# Side-chain changes at a minibinder interface with a Halorubellaceae histone acetyltransferase

This site on a histone acetyltransferase from Halorubellaceae mixes exposed nonpolar side chains with acidic and basic ones. A binder must cover the former without stripping water from charges it cannot pair. Here a 77-residue, three-helix minibinder is varied against that surface. All structures and effects described are computational predictions, untested by experiment.

Target sequence: MVGDGDDAFTLAIGTPEPTQYCLSAAKLRGVLSWFDVDDPEYEALPVARVEHPANEGLGAAHANDSWLLLDGHTRAVCALLAGERSLRVRDATSDDDVDLAVYRTCRDWCRERGVNSVRDLVGETWSAERYEDEWLGRCERELGGG

Starting binder: MSYKKFIKEGYEEIEEAEELTSKFEAEEVKELRKEFEKVAEEIEEEKKKGDKKKYAKVVEKLEKIMLKLMEAYKKEQ

Predicted structure:
């Protein structure tokens, strides 16, 4: 069994790297309608640890290992705007439904566009049509093979 | 398998957002939503033009609108 709710911890908001390089304006409007700016409450967001290449095979976690934000990019942006300096997260590295190779690919896409932290996503708020056509469509084409 | 869940959740979240926001009727919320849409389009245009100073200003404008929207939604509830 892989831990989830009991493994919640905090990361500085600039620490996890995004795995999508855009936000849907439509989804953002929805989260904005219920997110409490004065007392942000949200389920711990899933992150996955990625071992730094220099530390491969060394065993214990190292300070220069990195984290990927697997989901909740919109909630993370709302937390940032509310003045939060950290995110409530959970270690989903070993979750059965997490395909790390897929998320590493998405992280690489983000890096190529200069989206390296949650802060960078604010400038990547897209219309619903663009999000569906370009982001979801890209995922379907390049991750699904379909 | 995870990519299909990923895609399905993306569409479901868009539908959910429309449902959640349909109940708000305050004039402040309506005006801020219009401004939000306008500025989001402006961000896309300024990024294409490559004027980094203008782009940063429009991003800051969007941040302020998002914060005002969260506050306005809270007041109407």
């Amino acid at each position: 069994m892989v831990g989830d709710g009991d493994d919640a911890f905090t990361l500085a908001i600039g620490t996890p790297e995004p795995t999508q390089y855009c936000l849907s304006a439509a989804k953002l409007r929805g989260v904005l309608s219920w997110f409490d700016v004065d007392d942000p409450e949200y389920e711990a967001l899933p992150v996955a640890r990625v071992e730094h290449p220099a530390n491969e095979g060394l065993g214990a976690a190292h300070a220069n290992d990195s984290w990927l934000l697997l989901d909740g990019h919109t909630r993370a942006v709302c937390a940032l705007l509310a003045g939060e300096r950290s995110l409530r997260v959970r270690d989903a590295t070993s979750d059965d439904d997490v395909d790390l190779a897929v998320y590493r690919t998405c992280r690489d896409w983000c890096r190529e566009r200069g989206v390296n932290s949650v802060r960078d996503l604010v400038g990547e708020t897209w219309s619903a049509e663009r999000y569906e056509d370009e982001w979801l469509g890209r995922c379907e084409r390049e991750l699904g093979g379909g | 398998m995870s990519y299909k869940k990923f895609i399905k959740e993306g569409y479901e979240e868009i539908e959910e957002a429309e449902e959640l926001t349909s109940k708000f009727e305050a004039e402040e919320v309506k005006e801020l939503r219009k401004e939000f849409e306008k500025v989001a389009e402006e961000i896309e245009e300024e990024k294409k033009k490559g004027d980094k100073k203008k782009y940063a200003k429009v991003v800051e404008k969007l941040e302020k609108i998002m914060l005002k929207l969260m506050e306005a939604y809270k007041k109407e509830q």

Each mutant is built on and compared with the baseline, the best design so far, and its mutations carry forward only if it improves on that design. Target residues are labelled as such; all others belong to the binder.

## Helices 1 and 2 and neighbouring contacts

Predicted binding is examined for the I7L/E15K/A40V mutant, and the result is a gain over the starting design. In helix 2, A40 only grazes target T125, whereas V40 rests against target A25, T125 and W126, plausibly filling spare space. In helix 1, residue 7 moves from target C139 to target L136 and E140, and residue 15 has no lasting contact in either form. E18 loses its salt bridge to target R29. No mutation is isolated, and all three enter the baseline.

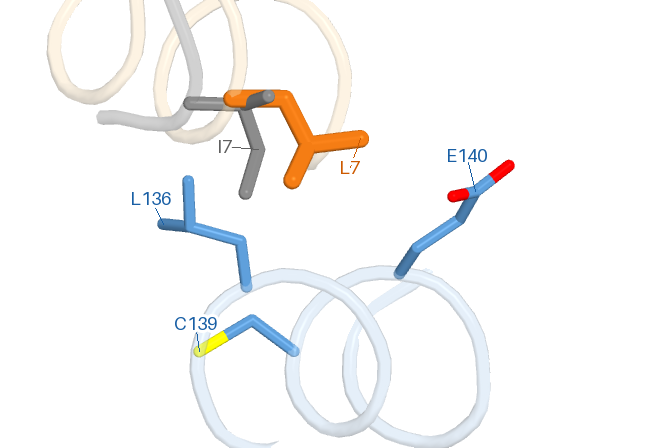
I7L beside target L136, C139 and E140, with the old side chain gray, the new one orange and target residues blue. The close-ups each come from a single predicted structure, whose polar contacts are dashed; some don't hold up in repeat predictions, and the text doesn't count them.

The predicted outcome of K5E/F6Y/E37N for target engagement is essentially no change. Y6 hydrogen-bonds to target Q20 and W135 and meets target L136, where F6 makes only glancing contacts. However, E5 gives up the salt bridge to target D97, and N37 replaces the one to target R29 with a hydrogen bond. Gains and losses may cancel.

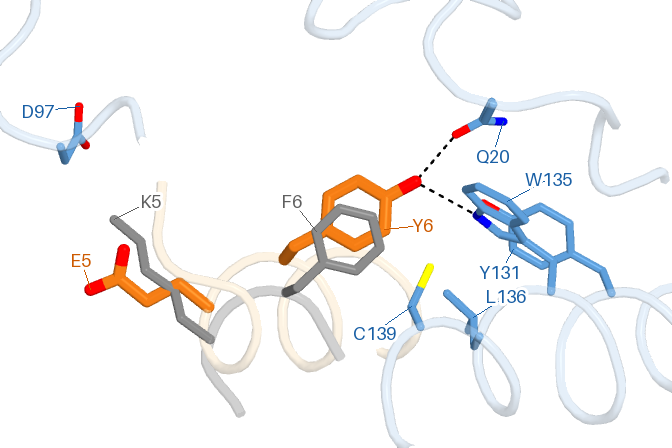
F6Y and K5E near target Q20, D97, W135 and L136.

Swapped into the baseline, L7I/E63M leaves modelled binding about the same. I7 exchanges target L136 for target C139, while M63 covers target L81 and V122 as the glutamate does. Tolerance of this reversion suggests that I7L is not the main source of the earlier gain.

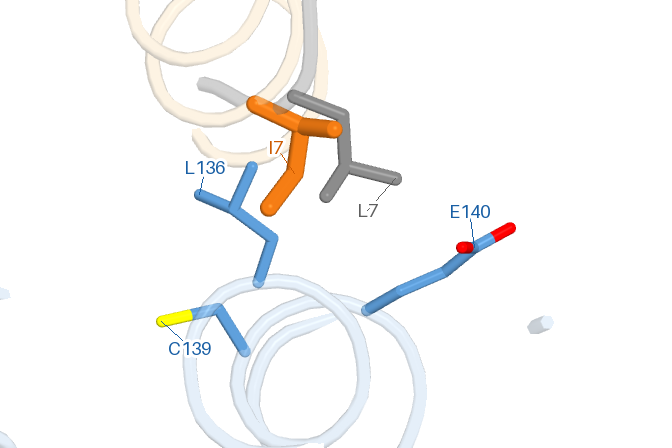
L7I beside target L136, C139 and E140.

Mutant Y11W/I14Y/K47F is predicted to be strongly affinity-lowering. The binder shifts: W11 leaves target L136 and reaches target S24, A26 and K27, while Y14 leaves target Y131 and E132 and hydrogen-bonds to target R75. L7 loses its packing, and F47 cannot keep the lysine's salt bridge to target E124. The larger rings may not fit the original arrangement of helix 1.

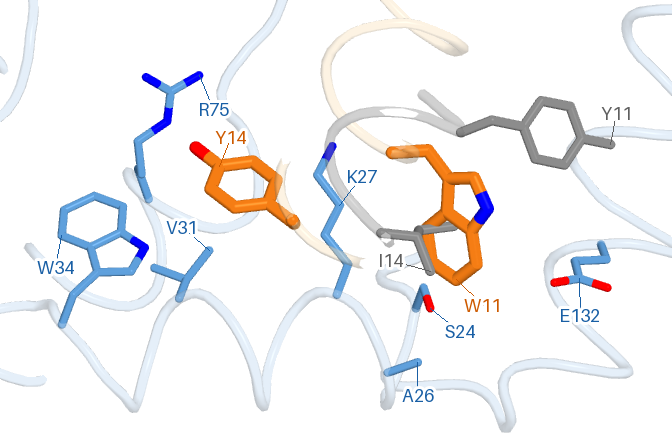
I14Y and Y11W near target K27, R75 and E132, with the old binder laid onto the new pose.

For K5E/E44V/M70L, computed binding shows a large loss relative to the baseline. Residues 5 and 44 lose their salt bridges to target D97 and R130, respectively, and V40 parts from target A25. In helix 3, L70 retains the methionine's partners, target L32, F35 and V37. Since K5E is tolerated in another combination, valine's weak helix preference or leucine's branched shape may be responsible.

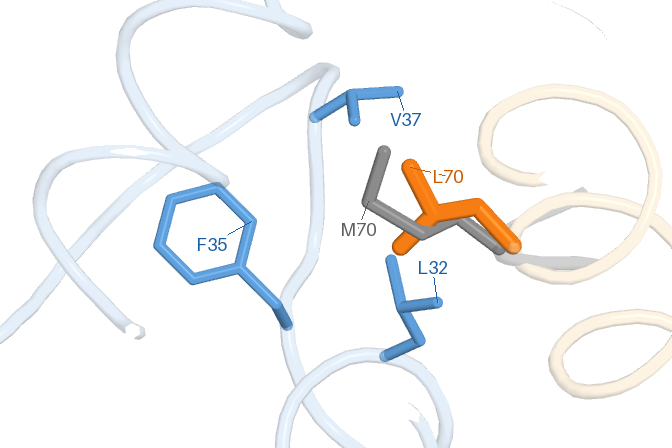
M70L beside target L32, F35 and V37.

The expected outcome of E13D/I14V/E37A is little change in engagement. D13 preserves the salt bridge to target K27, the smaller V14 withdraws from target Y131 and E132, and A37 no longer pairs with target R29. Neither the bulk of I14 nor the charge of E37 appears essential.

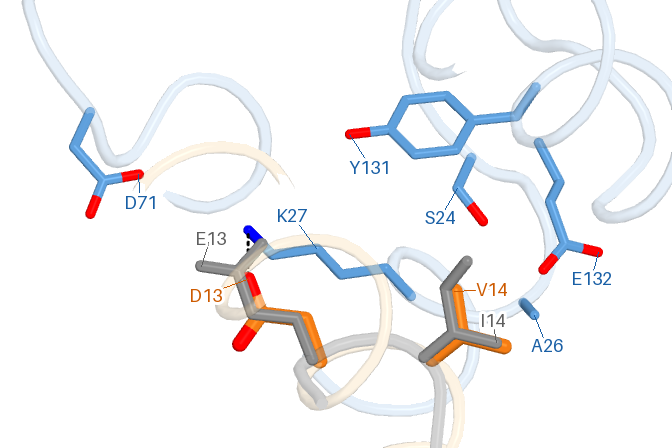
I14V and E13D near target K27, Y131 and E132.

## The target L28 patch and the binder's N-terminal helix

Introduced into the baseline, F36Y/M66I boosts predicted binding. Y36 keeps the ring against target A25 and L28 and adds a hydrogen bond to the backbone of target A25. Like the methionine, I66 touches target L28, L32 and L81. A polar anchor and a less flexible nonpolar side chain could each help, and both are carried forward.

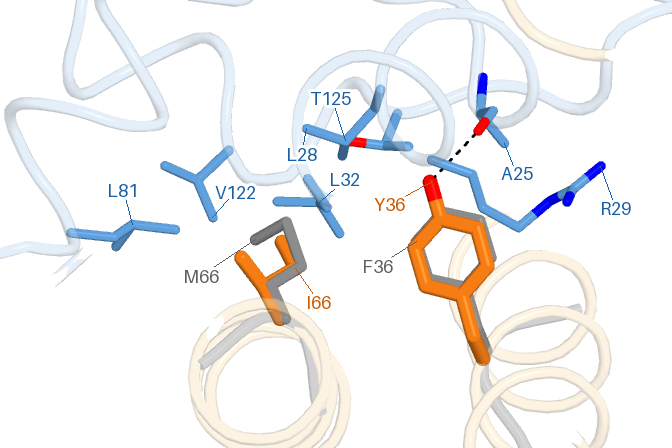
F36Y and M66I among target A25, L28, L32 and L81.

Mutant Y3Q/F6M is modelled as affinity-preserving. Q3 stays against target L143 and G144 and adds a hydrogen bond to the backbone of target C139. M6 settles against target Y103, C106 and L143, where F6 is only loosely engaged. Packing lost at F24 and L62 may offset these additions.

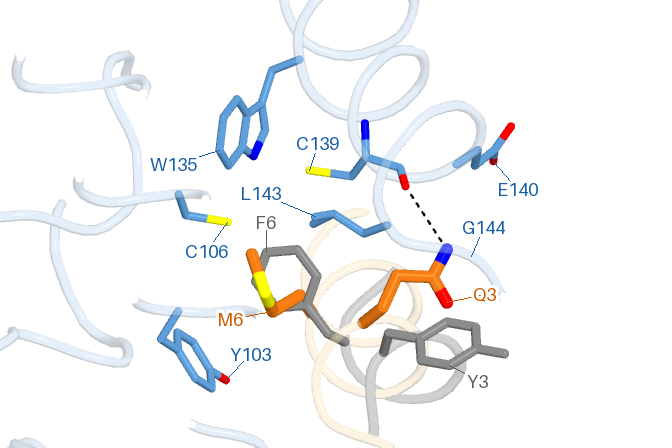
Y3Q and F6M near target Y103, C106, C139 and L143.

When Y11F/E13P is examined, the result is a large loss in predicted binding. F11 keeps target L136 but loses target E132, and P13 forfeits both packing and a salt bridge with target K27. Proline also lacks the backbone NH needed within a helix, so it may distort helix 1, although the missing tyrosine hydroxyl could contribute.

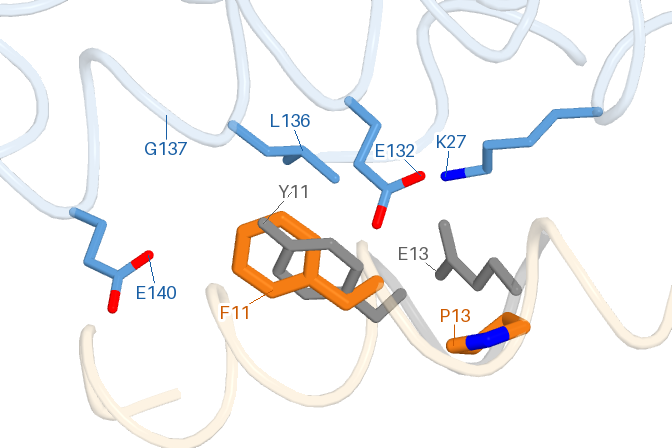
Y11F and E13P near target K27, E132 and L136.

The computed outcome of K4R/L7F is no appreciable change in binding. Neither lysine nor arginine at position 4 engages the target steadily. F7 remains on target C139 and trades target E140 for target L143, suggesting room for several nonpolar shapes.

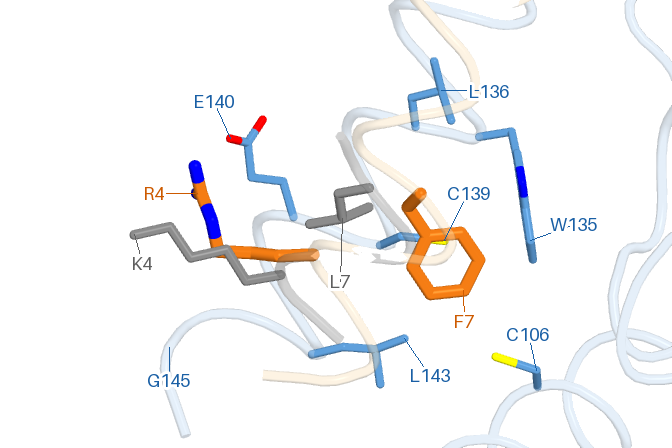
L7F and K4R, shown with target C139, E140 and L143.

## The nonpolar face of helix 3

Placed in the baseline, F24L/E63K/M70A scarcely alters predicted binding. L24 loosens the loop's contact with target S33. K63 still covers target L81 and V122 but loses the salt bridge to target R119, and A70 keeps target L32 while releasing target F35 and V37. L69 gains contact with target R29, but the contacts do not readily explain why so much loss is tolerated.

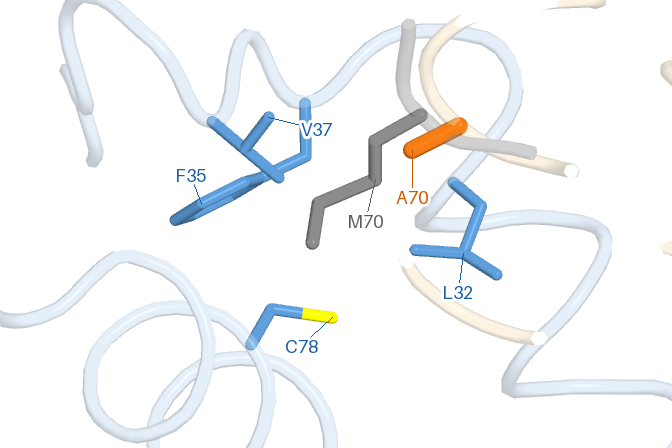
M70A beside target L32, F35 and V37.

Mutant L7Y/L62A/L67I is computed to be strongly affinity-lowering. Y7 retains target C139 and E140, and I67 retains target L81, but A62 no longer reaches target T125. Removing the leucine may leave a cavity at the interface or within the bundle, though the other mutations cannot be excluded.

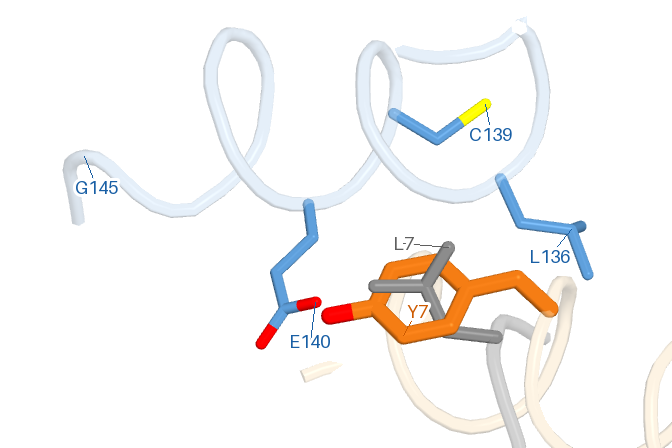
L7Y beside target L136, C139 and E140.

## Around target R29

Modelled binding of L7N/R33W shows a loss relative to the baseline. N7 moves from target C139 and E140 to target L136. W33 removes a like-charge pairing with target R29 and adds contact with target L32, but Y36 loses its hydrogen bond to the target backbone. A polar residue at 7 or crowding at 33 may outweigh the electrostatic relief.

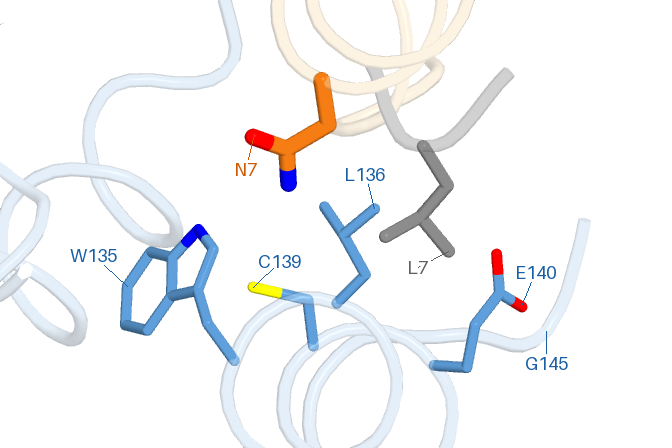
N7 replacing leucine (L7N) near target L136, C139 and E140.

The predicted outcome of I14T/R33Q/E44S for engagement is an improvement. Q33 stays against target R29 without the arginine's repelling charge. T14 exchanges packing on target K27, Y131 and E132 for light contacts, and S44 gives up the salt bridge to target R130. Relief of repulsion is a plausible cause, though not an isolated one, and that bridge appears dispensable. All three mutations join the baseline.

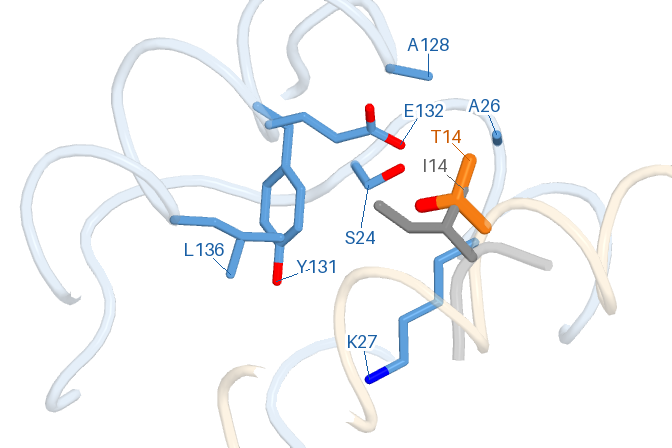
I14T near target S24, A26, K27, Y131 and E132.

Swapped into this baseline, E37R/Y73I severely impairs expected binding. R37 turns a salt bridge with target R29 into an encounter between positive charges, while I73 keeps target L32 and S33 but loses target R29. Because neutral residues at 37 are tolerated in earlier mutants, repulsion or loss of the Y73 ring seems a likelier cause than the missing bridge.

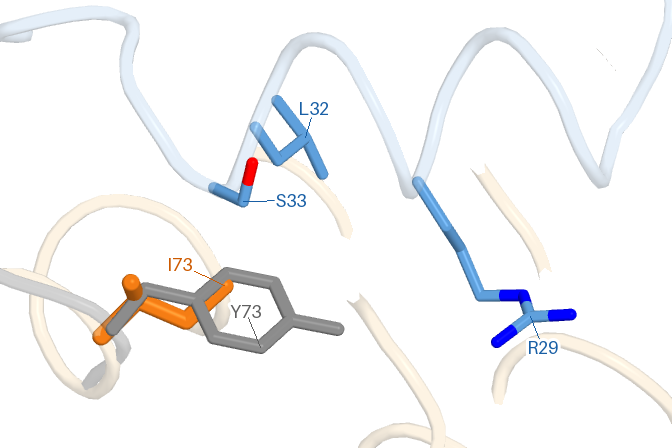
Y73I beside target R29, L32 and S33.

Mutant Q33T/E37R/I43K is predicted to be sharply affinity-lowering. It cannot be placed reliably on the target, so its contacts are unknown. In the baseline, Q33 and E37 engage target R29, and I43 lies against target G123. R37 may again be repelled, and K43 would bring charge into a close packing contact.

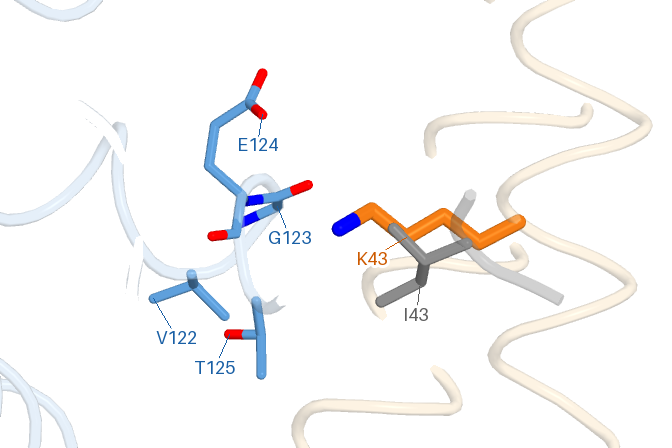
I43K near target V122, G123, E124 and T125, with the mutant laid onto the earlier design's pose.

Examination of Q33Y/Y55K/Y73Q gives a large loss in computed binding. Y33 still touches target R29. K55 forms a salt bridge with target E124 in place of the tyrosine's packing and backbone hydrogen bond at target G123. Q73 hydrogen-bonds to the backbone of target L32 but no longer covers target R29, L32 and S33. The new polar contacts seem poor substitutes for two aromatic surfaces.

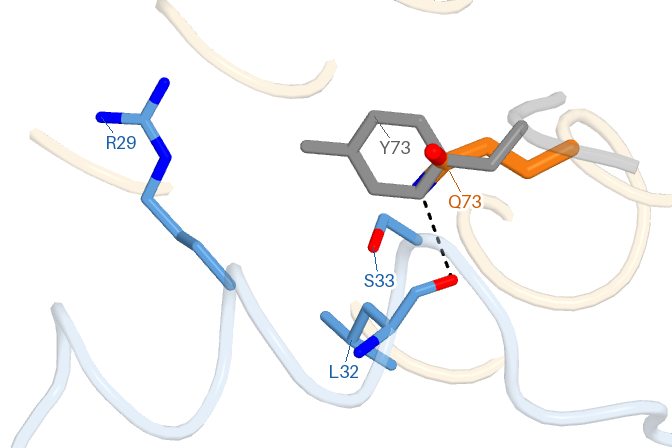
Y73Q beside target R29, L32 and S33.

## The surfaces at target W126 and V37

The modelled outcome of V40L/M70L for target engagement is a loss. L40 keeps target A25 and T125 but loses target W126, L70 loses target V37, and L62 separates from target T125. Both mutants containing M70L fare worse while the one containing M70A does not, hinting that shape matters more than contact area at 70. L40 may also fit poorly.

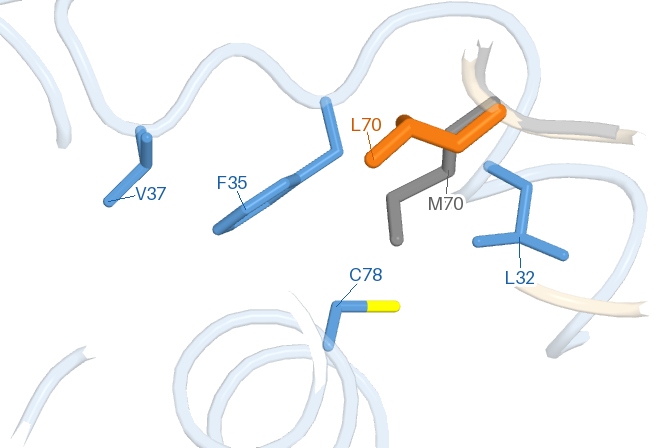
M70L near target L32, F35, V37 and C78.

## The interface as a whole

The best design carries I7L, I14T, E15K, R33Q, F36Y, A40V, E44S and M66I, and its predicted binding is far better than that of the start.

Final binder: MSYKKFLKEGYEETKEAEELTSKFEAEEVKELQKEYEKVVEEISEEKKKGDKKKYAKVVEKLEKIILKLMEAYKKEQ

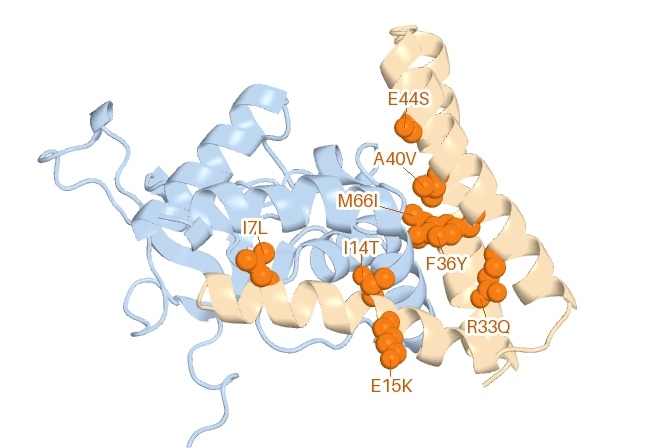
The final complex, with the target pale blue, the binder pale orange and side chains that differ from the start as orange spheres.

The predictions favor a closely fitted nonpolar centre: Y36 on target A25 and L28 with a hydrogen bond to the backbone, compact V40 and full-sized L62 at target T125, and I66 across target L28, L32 and L81. Tyrosines at 55 and 73 flank this centre. Along helix 1, the favored designs keep a nonpolar residue at 7, Y11 against target E132 and L136, and an acid at 13 for target K27. Near target R29, they favor neutral glutamine at 33 and an acidic or neutral residue at 37.

Because mutations arrive in groups, individual preferences remain inferences. With that caution, the predictions favor avoiding positive charge beside target R29, proline within helix 1, larger rings at 11 and 14, truncation of L62, leucine at 40 or 70, and removal of the flanking tyrosines.